The target was the XisI protein from Poribacteria bacterium, or possibly one domain of it: MDRQRVVGRDYPSIIKQILTEYSQIKPANGEFEQEVIFDDTGKHYQLLQIGWIEGKKRVFRPVIHIDIKEDRIWIQYDGIEDGVTRELLAAGIPKDKIVLGFHSPSMRKYTEYAVE

The starting binder was a nanobody of 119 residues: EVQLVESGGGLVQPGGSLRLSCAASGRTSSVFRMGWFRQAPGQEREFVALIKVKFGTTDYSDSAKGRFTISRDNAKNTVYLQMNSLKPEDTGVYFCAARAFLSKDWDYWGQGTQVTVSS

This is the structural model for those sequences.
Amino acid sequence: MDRQRVVGRDYPSIIKQILTEYSQIKPANGEFEQEVIFDDTGKHYQLLQIGWIEGKKRVFRPVIHIDIKEDRIWIQYDGIEDGVTRELLAAGIPKDKIVLGFHSPSMRKYTEYAVE
Amino acid sequence: EVQLVESGGGLVQPGGSLRLSCAASGRTSSVFRMGWFRQAPGQEREFVALIKVKFGTTDYSDSAKGRFTISRDNAKNTVYLQMNSLKPEDTGVYFCAARAFLSKDWDYWGQGTQVTVSS
């Protein structure tokens, strides 16, 4: 039996909940906001940081970007220093369903996560 | 700013237990992680445990795993460190620390609470 079927969880719903919770954390600098962008058709899920540095320098950048490809969760960008993977694991997503997409293919074999 | 106040330290016998508390006040809405560090005399400050306060996910040092539990009460802006099976090498000053979202380092520190494990 596939772990995806046994879990019975909707991966998009888990990812969207985690990203939404991150978006609610107030930045230390009040000039920043976080926005989420969810594309359920394409299976793309992103948390963005938008704002200004000292009122002069524009900030517009990803904080987290996750794709679902087939039955794998690809973390394409993770600006969370100790990783968003801990929240995915705590939600019951197995390590072999998570790909650290920000690592090169050759580097992924040295992690405990899926290589593809 | 964020202020952190530790409590619960004291003298305890080997094998005993203590529960440390760290109350956060001020601009706590930006706090992403809270954690505990400790420092014995003449030693570098070392990581003990952390919690992502919004999510409840935790991490522990090797020396803390299995004996210590970090937990939170978000209504009180407080984290706890339950320390069981205490050993003399756990003796030191325990510091609460907090880290803002997307910060590169631990931004806020308490003044520390002494834990002494001896007979």

The site on the target comprised two helical stretches, one bearing Ile18, Glu21 and Tyr22 and the other Arg86 and Glu87, together with loop residues 25–28 and 79–82 and the strand residues Gln34, Leu47, Gln49 and Val63. It offered both nonpolar surface and charged groups, most of them acidic, and all three of the nanobody's complementarity-determining regions (CDRs) met it. Numbering is sequential along each chain and follows no antibody scheme.

Every structure and every statement about binding here comes from computational prediction, with nothing measured. Each variant was made from the current lead, initially the starting design, and compared with it.

F32Y/L50H/F55S reduced predicted binding, and the complex could not be modelled reliably. In the starting design, Phe32 of CDR1 lay against the target's Tyr22, Ile25 and Ile80, Phe55 of CDR2 covered Glu21, Tyr22 and Glu87, and Leu50 only grazed Asp82. All three replacements added polarity, and serine also removed a whole ring. Poorer nonpolar packing was a plausible cause, although no single mutation could be blamed.

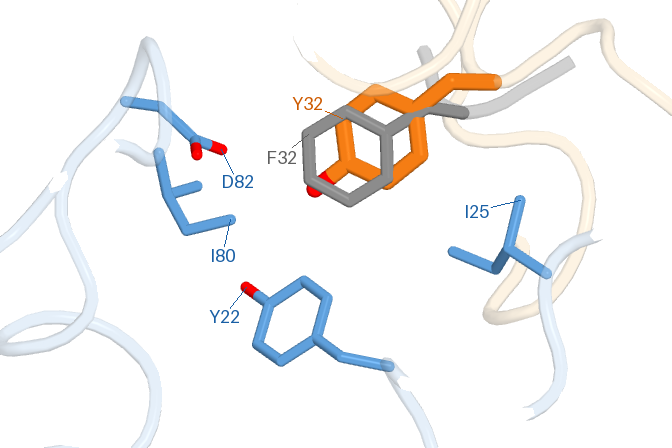
F32Y is shown near target Tyr22, Ile25, Ile80 and Asp82, with the old side chain gray, the new one orange and target residues blue. Each close-up shows one of several predicted models, with close polar atoms joined by dashes; only those that persist from model to model count as bonds in the text.

F101A caused a large predicted loss. The CDR3 phenylalanine had nestled among the target's Tyr22, Ile25, Gln34 and Ile80, a span that alanine's methyl group could not cover. With no dependable binding mode left after this one change, the ring appeared to be an anchor of the interface.

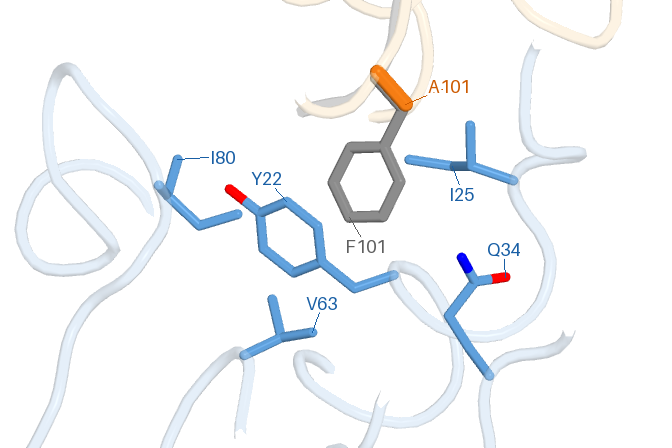
F101A is overlaid on the earlier design's pose, with target Tyr22, Ile25, Gln34, Val63 and Ile80.

With S30T/K52T, predicted affinity was higher, and the variant became the current lead. Thr30 in CDR1 kept serine's contact with target Ala28 and added one with Lys26. In CDR2, Lys52 had formed a salt bridge to target Glu87 and hydrogen bonds to Tyr22 and the Gly83 backbone, whereas Thr52 merely brushed Arg86 and Glu87. Elsewhere, the binder's Lys54 gained a hydrogen bond to target Gln24. The lysine's bonds at position 52 were evidently dispensable, perhaps because they barely repaid the cost of stripping water from a charged group.

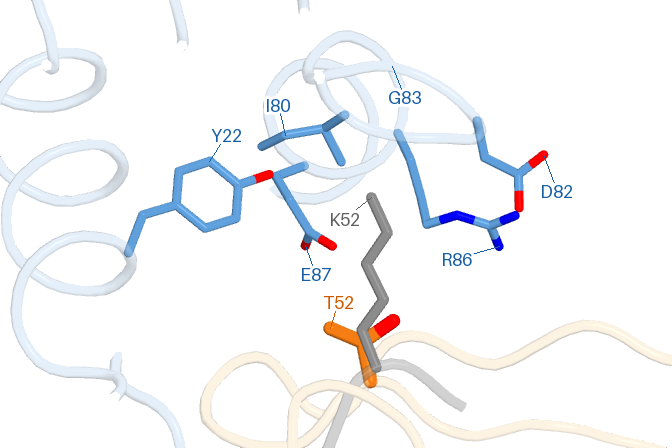
K52T is shown among target Tyr22, Ile80, Asp82, Gly83, Arg86 and Glu87.

R33H/L50V/F101V/L102T sharply reduced predicted binding and left the nanobody's placement uncertain. Its Arg33 had paired with target Asp82, and Leu50 had lightly touched Arg86. In CDR3, Phe101 and Leu102 had together covered a largely nonpolar patch including the target's Tyr22, Ile25, Leu47, Val63 and Ile80. Shrinking residue 101 echoed the alanine result, but the other mutations may also have contributed.

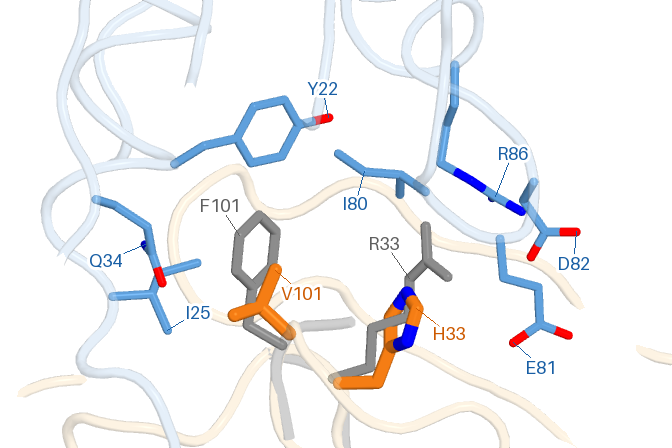
F101V and R33H are overlaid on the earlier design's pose, near target Tyr22, Ile25, Gln34, Ile80, Glu81, Asp82 and Arg86.

D59E left predicted binding essentially unchanged and was not retained. Aspartate and glutamate at this CDR2 position both formed a salt bridge with target Arg86, whose long, flexible side chain could presumably accommodate the extra methylene.

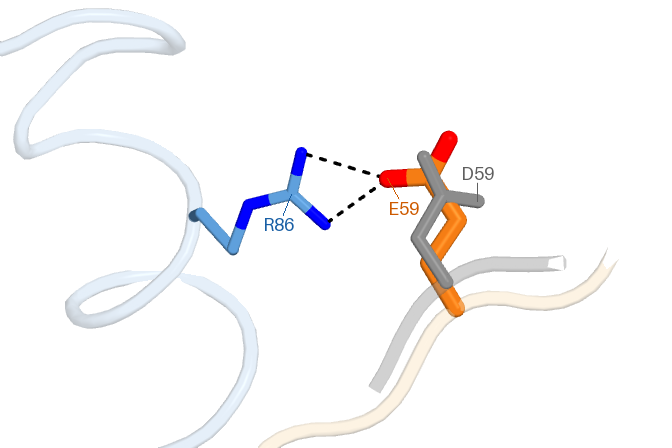
D59E is shown beside target Arg86.

F32L brought a predicted gain and was carried forward. Leucine still met the target's Tyr22 and Ile80 but no longer reached Ile25, so an aromatic ring was not required here. In CDR2, the binder's Thr52 now hydrogen-bonded to Glu87 and Leu50 settled against Arg86, while Phe55 lost touch with Tyr22. The smaller side chain may have let the loops reseat, though the contacts gave no clear explanation for the gain.

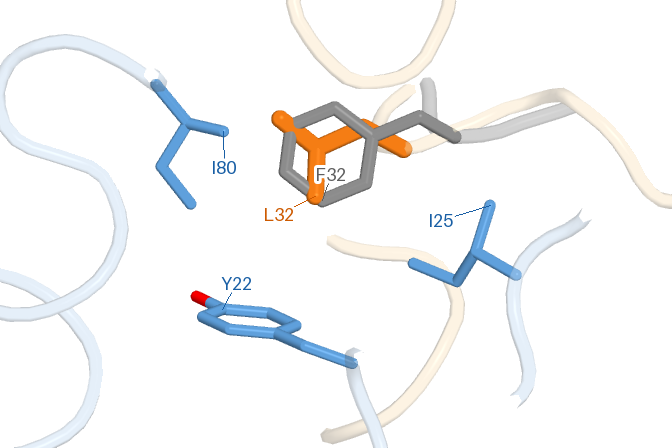
F32L is shown against target Tyr22, Ile25 and Ile80.

Predicted binding improved with F55L/F101W/D105G, which became the current lead. Trp101 kept the phenylalanine's contacts with target Tyr22, Ile25, Gln34, Val63 and Ile80, reached Leu47 as well, and hydrogen-bonded to Gln34. An indole suited such a patch, offering a broad nonpolar face and an NH group for the polar residue. Leu55 exchanged a contact with target Gln17 for one with Tyr22 and stayed against Ile18, Glu21 and Glu87. Neither residue at binder position 105 touched the target consistently. Tryptophan offered the most visible explanation, but its share was not isolated.

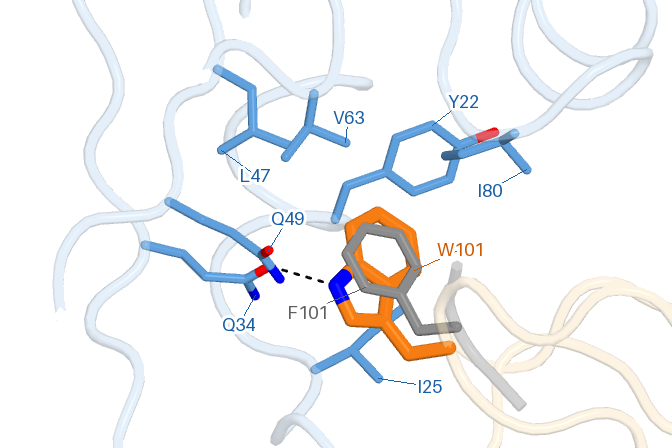
F101W is shown among target Tyr22, Ile25, Gln34, Leu47, Gln49, Val63 and Ile80.

For S29N/L102E, predicted affinity was much lower. Asn29 in CDR1 preserved both the packing and the backbone-to-backbone hydrogen bond that serine had made with target Lys26. Glu102, however, gave up leucine's contact with target Val63 and only skimmed Qln49's position on the strand. The likelier cause was therefore the carboxylate, which is costly to place beside a nonpolar surface.

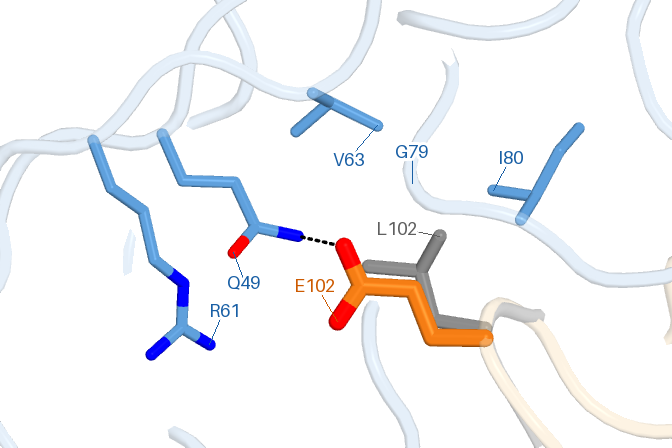
L102E is shown near target Gln49, Arg61, Val63, Gly79 and Ile80.

D59V produced a predicted loss. Valine rested against target Arg86 but could not replace the salt bridge, and the binder's Arg33, Leu50 and Thr52 each lost an interaction with Arg86 or Glu87. Since glutamate had been tolerated, the negative charge seemed to matter more than the exact length of the side chain.

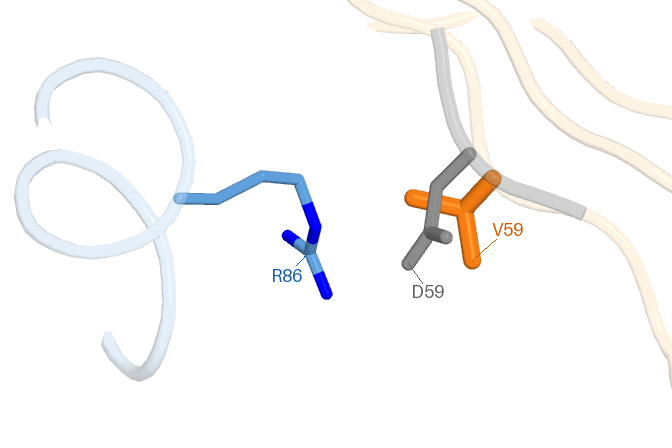
D59V is shown beside target Arg86.

L55I/T57P/W101Y/L102S lowered predicted affinity greatly, and no convincing complex emerged. Proline could not reproduce the hydrogen bond from Thr57 to target Glu87, and it would constrain the CDR2 backbone, while isoleucine altered the shape presented to Ile18 and Tyr22. In CDR3, tyrosine offered a smaller ring system than tryptophan, and serine removed the nonpolar cover over target Val63. These effects could not be separated.

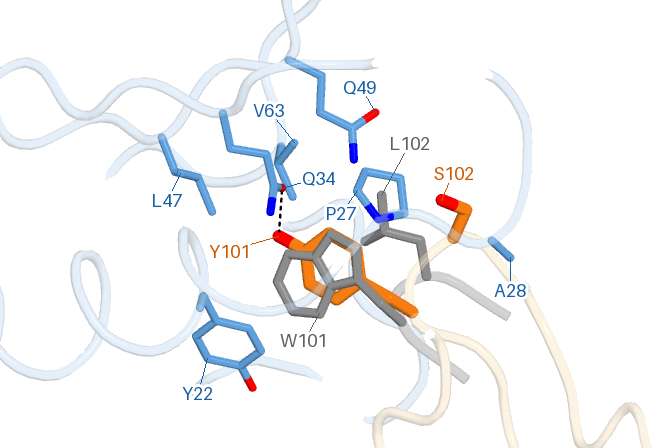
W101Y and L102S are shown with target Tyr22, Pro27, Ala28, Gln34, Leu47, Gln49 and Val63.

A large predicted loss followed R27E/T30K/T52I/L55R. The binder's Arg27 had hydrogen-bonded to the backbone of target Ala28, Thr30 had touched Lys26 and Ala28, and Thr52 had hydrogen-bonded to Glu87. The variant had no well-defined docking, so the reasons were conjectural: it removed a hydroxyl from position 52, put a lysine near target Lys26, and set a charged arginine where Leu55 had covered Ile18 and Tyr22.

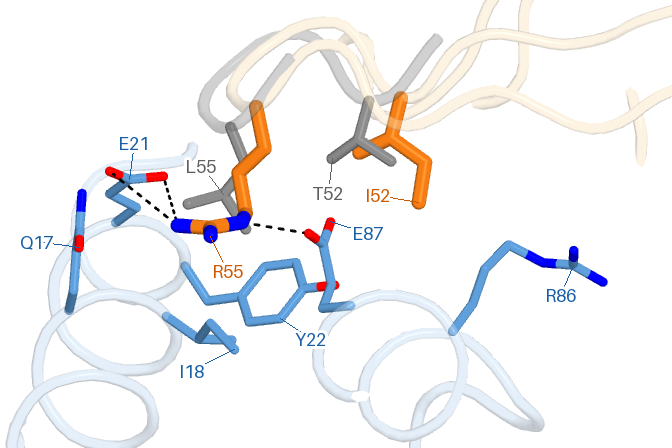
L55R and T52I are shown near target Gln17, Ile18, Glu21, Tyr22, Arg86 and Glu87.

L32F/R33Q/K54R/A100V raised predicted affinity, and all four mutations passed into the current lead. Arg54 in CDR2 lay along the target's Glu21, Gln24 and Ile25, trading lysine's hydrogen bond to Gln24 for a salt bridge with Glu21. Gln33 gave up a salt bridge to Glu87 but also removed a positive charge close to target Arg86. The restored Phe32 touched Tyr22 and Ile80, where leucine had by then held only Tyr22, and Val100 just reached Ala28. Better charge matching may have helped. Because leucine alone had earlier beaten phenylalanine, the return of the ring could not itself be counted a benefit.

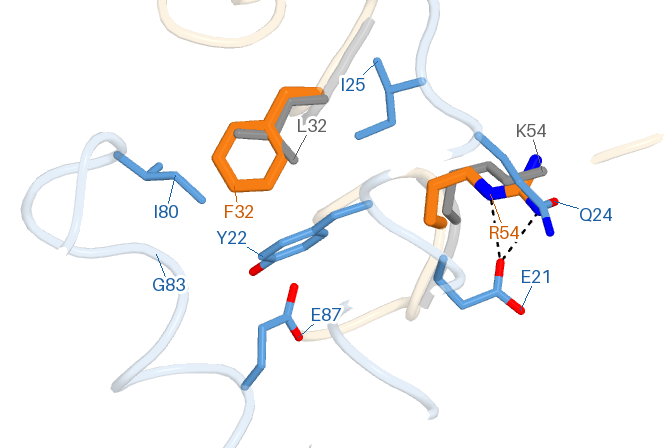
K54R and L32F are shown with target Glu21, Tyr22, Gln24, Ile25, Ile80, Gly83 and Glu87.

With F32E/L55N, predicted binding was severely reduced and the model of the complex became unreliable. Phe32 had covered target Tyr22 and Ile80, and Leu55 had lain against Ile18, Glu21 and Glu87. Both nonpolar side chains became polar, and the new carboxylate faced an already acidic site. The result resembled the earlier one with polar residues at these two positions.

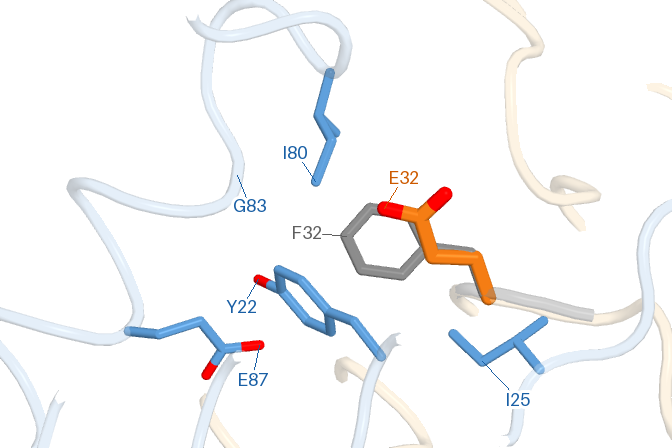
F32E is overlaid on the earlier design's pose, near target Tyr22, Ile25, Ile80, Gly83 and Glu87.

L50I/D59Y/R99S/L102F gave a steep predicted loss, with no trustworthy arrangement of the two proteins. Two salt bridges were forfeited, from binder Asp59 to target Arg86 and from binder Arg99 to target Asp82, along with Arg99's hydrogen bond to the Ile80 backbone. The leucines facing Arg86 and Val63 also changed shape. Losing the aspartate had already proved costly, but the remaining contributions were unresolved.

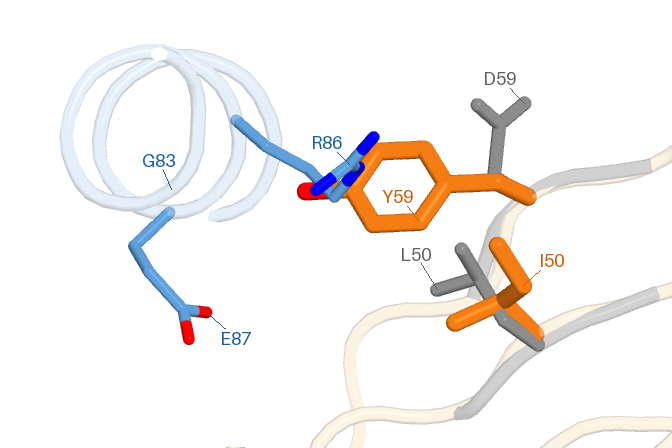
D59Y and L50I are overlaid on the earlier design's pose, beside target Gly83, Arg86 and Glu87.

Predicted affinity was far lower for R27Y/L102I/K104F, which also lacked a credible bound structure. The mutations replaced the arginine bonded to the backbone of target Ala28, moved the branch point of the side chain facing Val63, and removed a salt bridge between CDR3 Lys104 and target Glu81. Although isoleucine is as nonpolar as leucine, it may have fitted differently. The cause could equally have lain with either new aromatic residue.

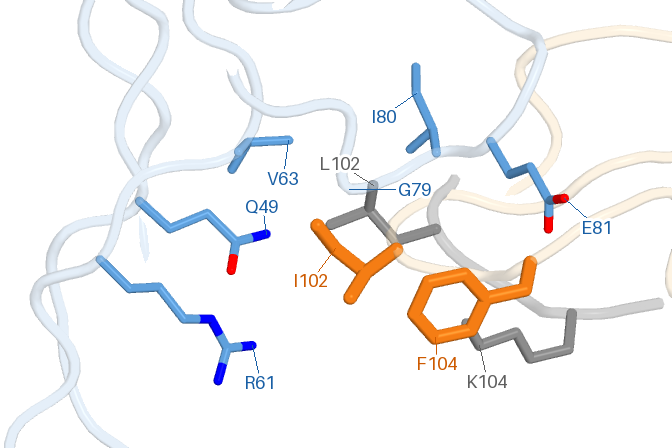
L102I and K104F are shown near target Gln49, Arg61, Val63, Gly79, Ile80 and Glu81.

K104R made no appreciable difference to predicted binding, and lysine was kept. Arginine preserved the positive charge but made no persistent contact with the target, suggesting that the salt bridge to Glu81 contributed little.

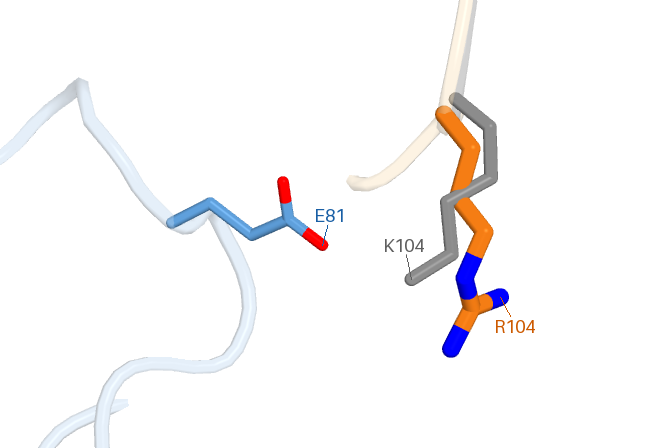
K104R is shown near target Glu81.

R54D/K104R led to a large predicted loss, and the binding mode could no longer be assigned. As K104R alone had been neutral, the damage most likely came from position 54. Arginine there had paired with target Glu21 and stretched along Gln24 and Ile25. Aspartate was too short to do the latter and would be expected to repel Glu21.

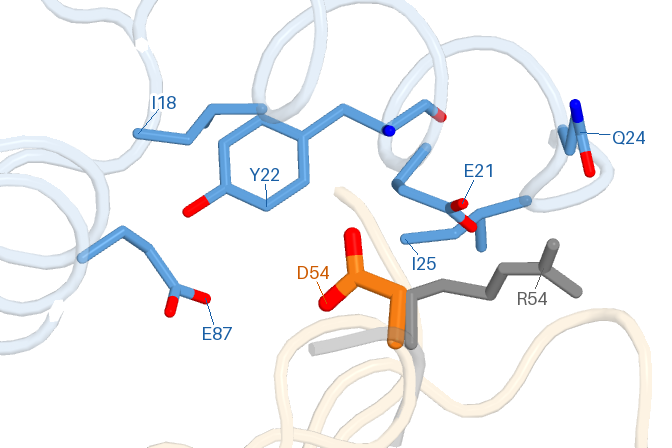
R54D is overlaid on the earlier design's pose, with target Ile18, Glu21, Tyr22, Gln24, Ile25 and Glu87.

The best design overall carried S30T/R33Q/K52T/K54R/F55L/A100V/F101W/D105G, with position 32 back at its original phenylalanine. Its interface was modelled with confidence, and its predicted affinity was much higher than that of the starting design.

Its sequence was: EVQLVESGGGLVQPGGSLRLSCAASGRTSTVFQMGWFRQAPGQEREFVALITVRLGTTDYSDSAKGRFTISRDNAKNTVYLQMNSLKPEDTGVYFCAARVWLSKGWDYWGQGTQVTVSS

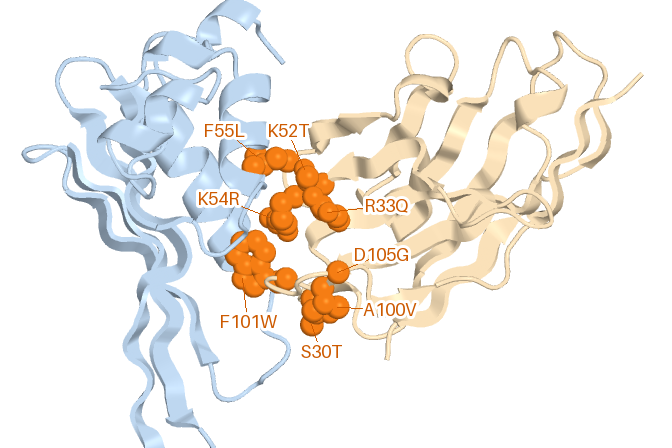
The whole final complex is shown with the target pale blue, the binder pale orange and the side chains that differ from the start as orange spheres.

Taken together, the predictions favored a nonpolar core flanked by matched charges. At its center was a large aromatic residue at binder position 101, tryptophan in the best design, spanning the target's Tyr22, Ile25, Leu47 and Ile80 and hydrogen-bonding to Gln34. Around it they favored phenylalanine or leucine at 32 and 55, facing target Ile80 and Ile18 respectively, and leucine at 102 against Val63. Every variant that replaced Leu102 fared badly, though each carried other mutations.

Among polar contacts, the models favored an acidic residue at binder position 59 for target Arg86 and a long basic residue at 54 near Glu21. The best design also used threonines at 52 and 57 to hydrogen-bond with target Glu87, and Arg99 to pair with Asp82, whereas the salt bridges made by Lys52 and Lys104 appeared expendable. The predictions argued against a small residue at 101, polar or charged groups at 32, 55 and 102, loss of the acid at 59, and a negative charge facing the target's Glu21.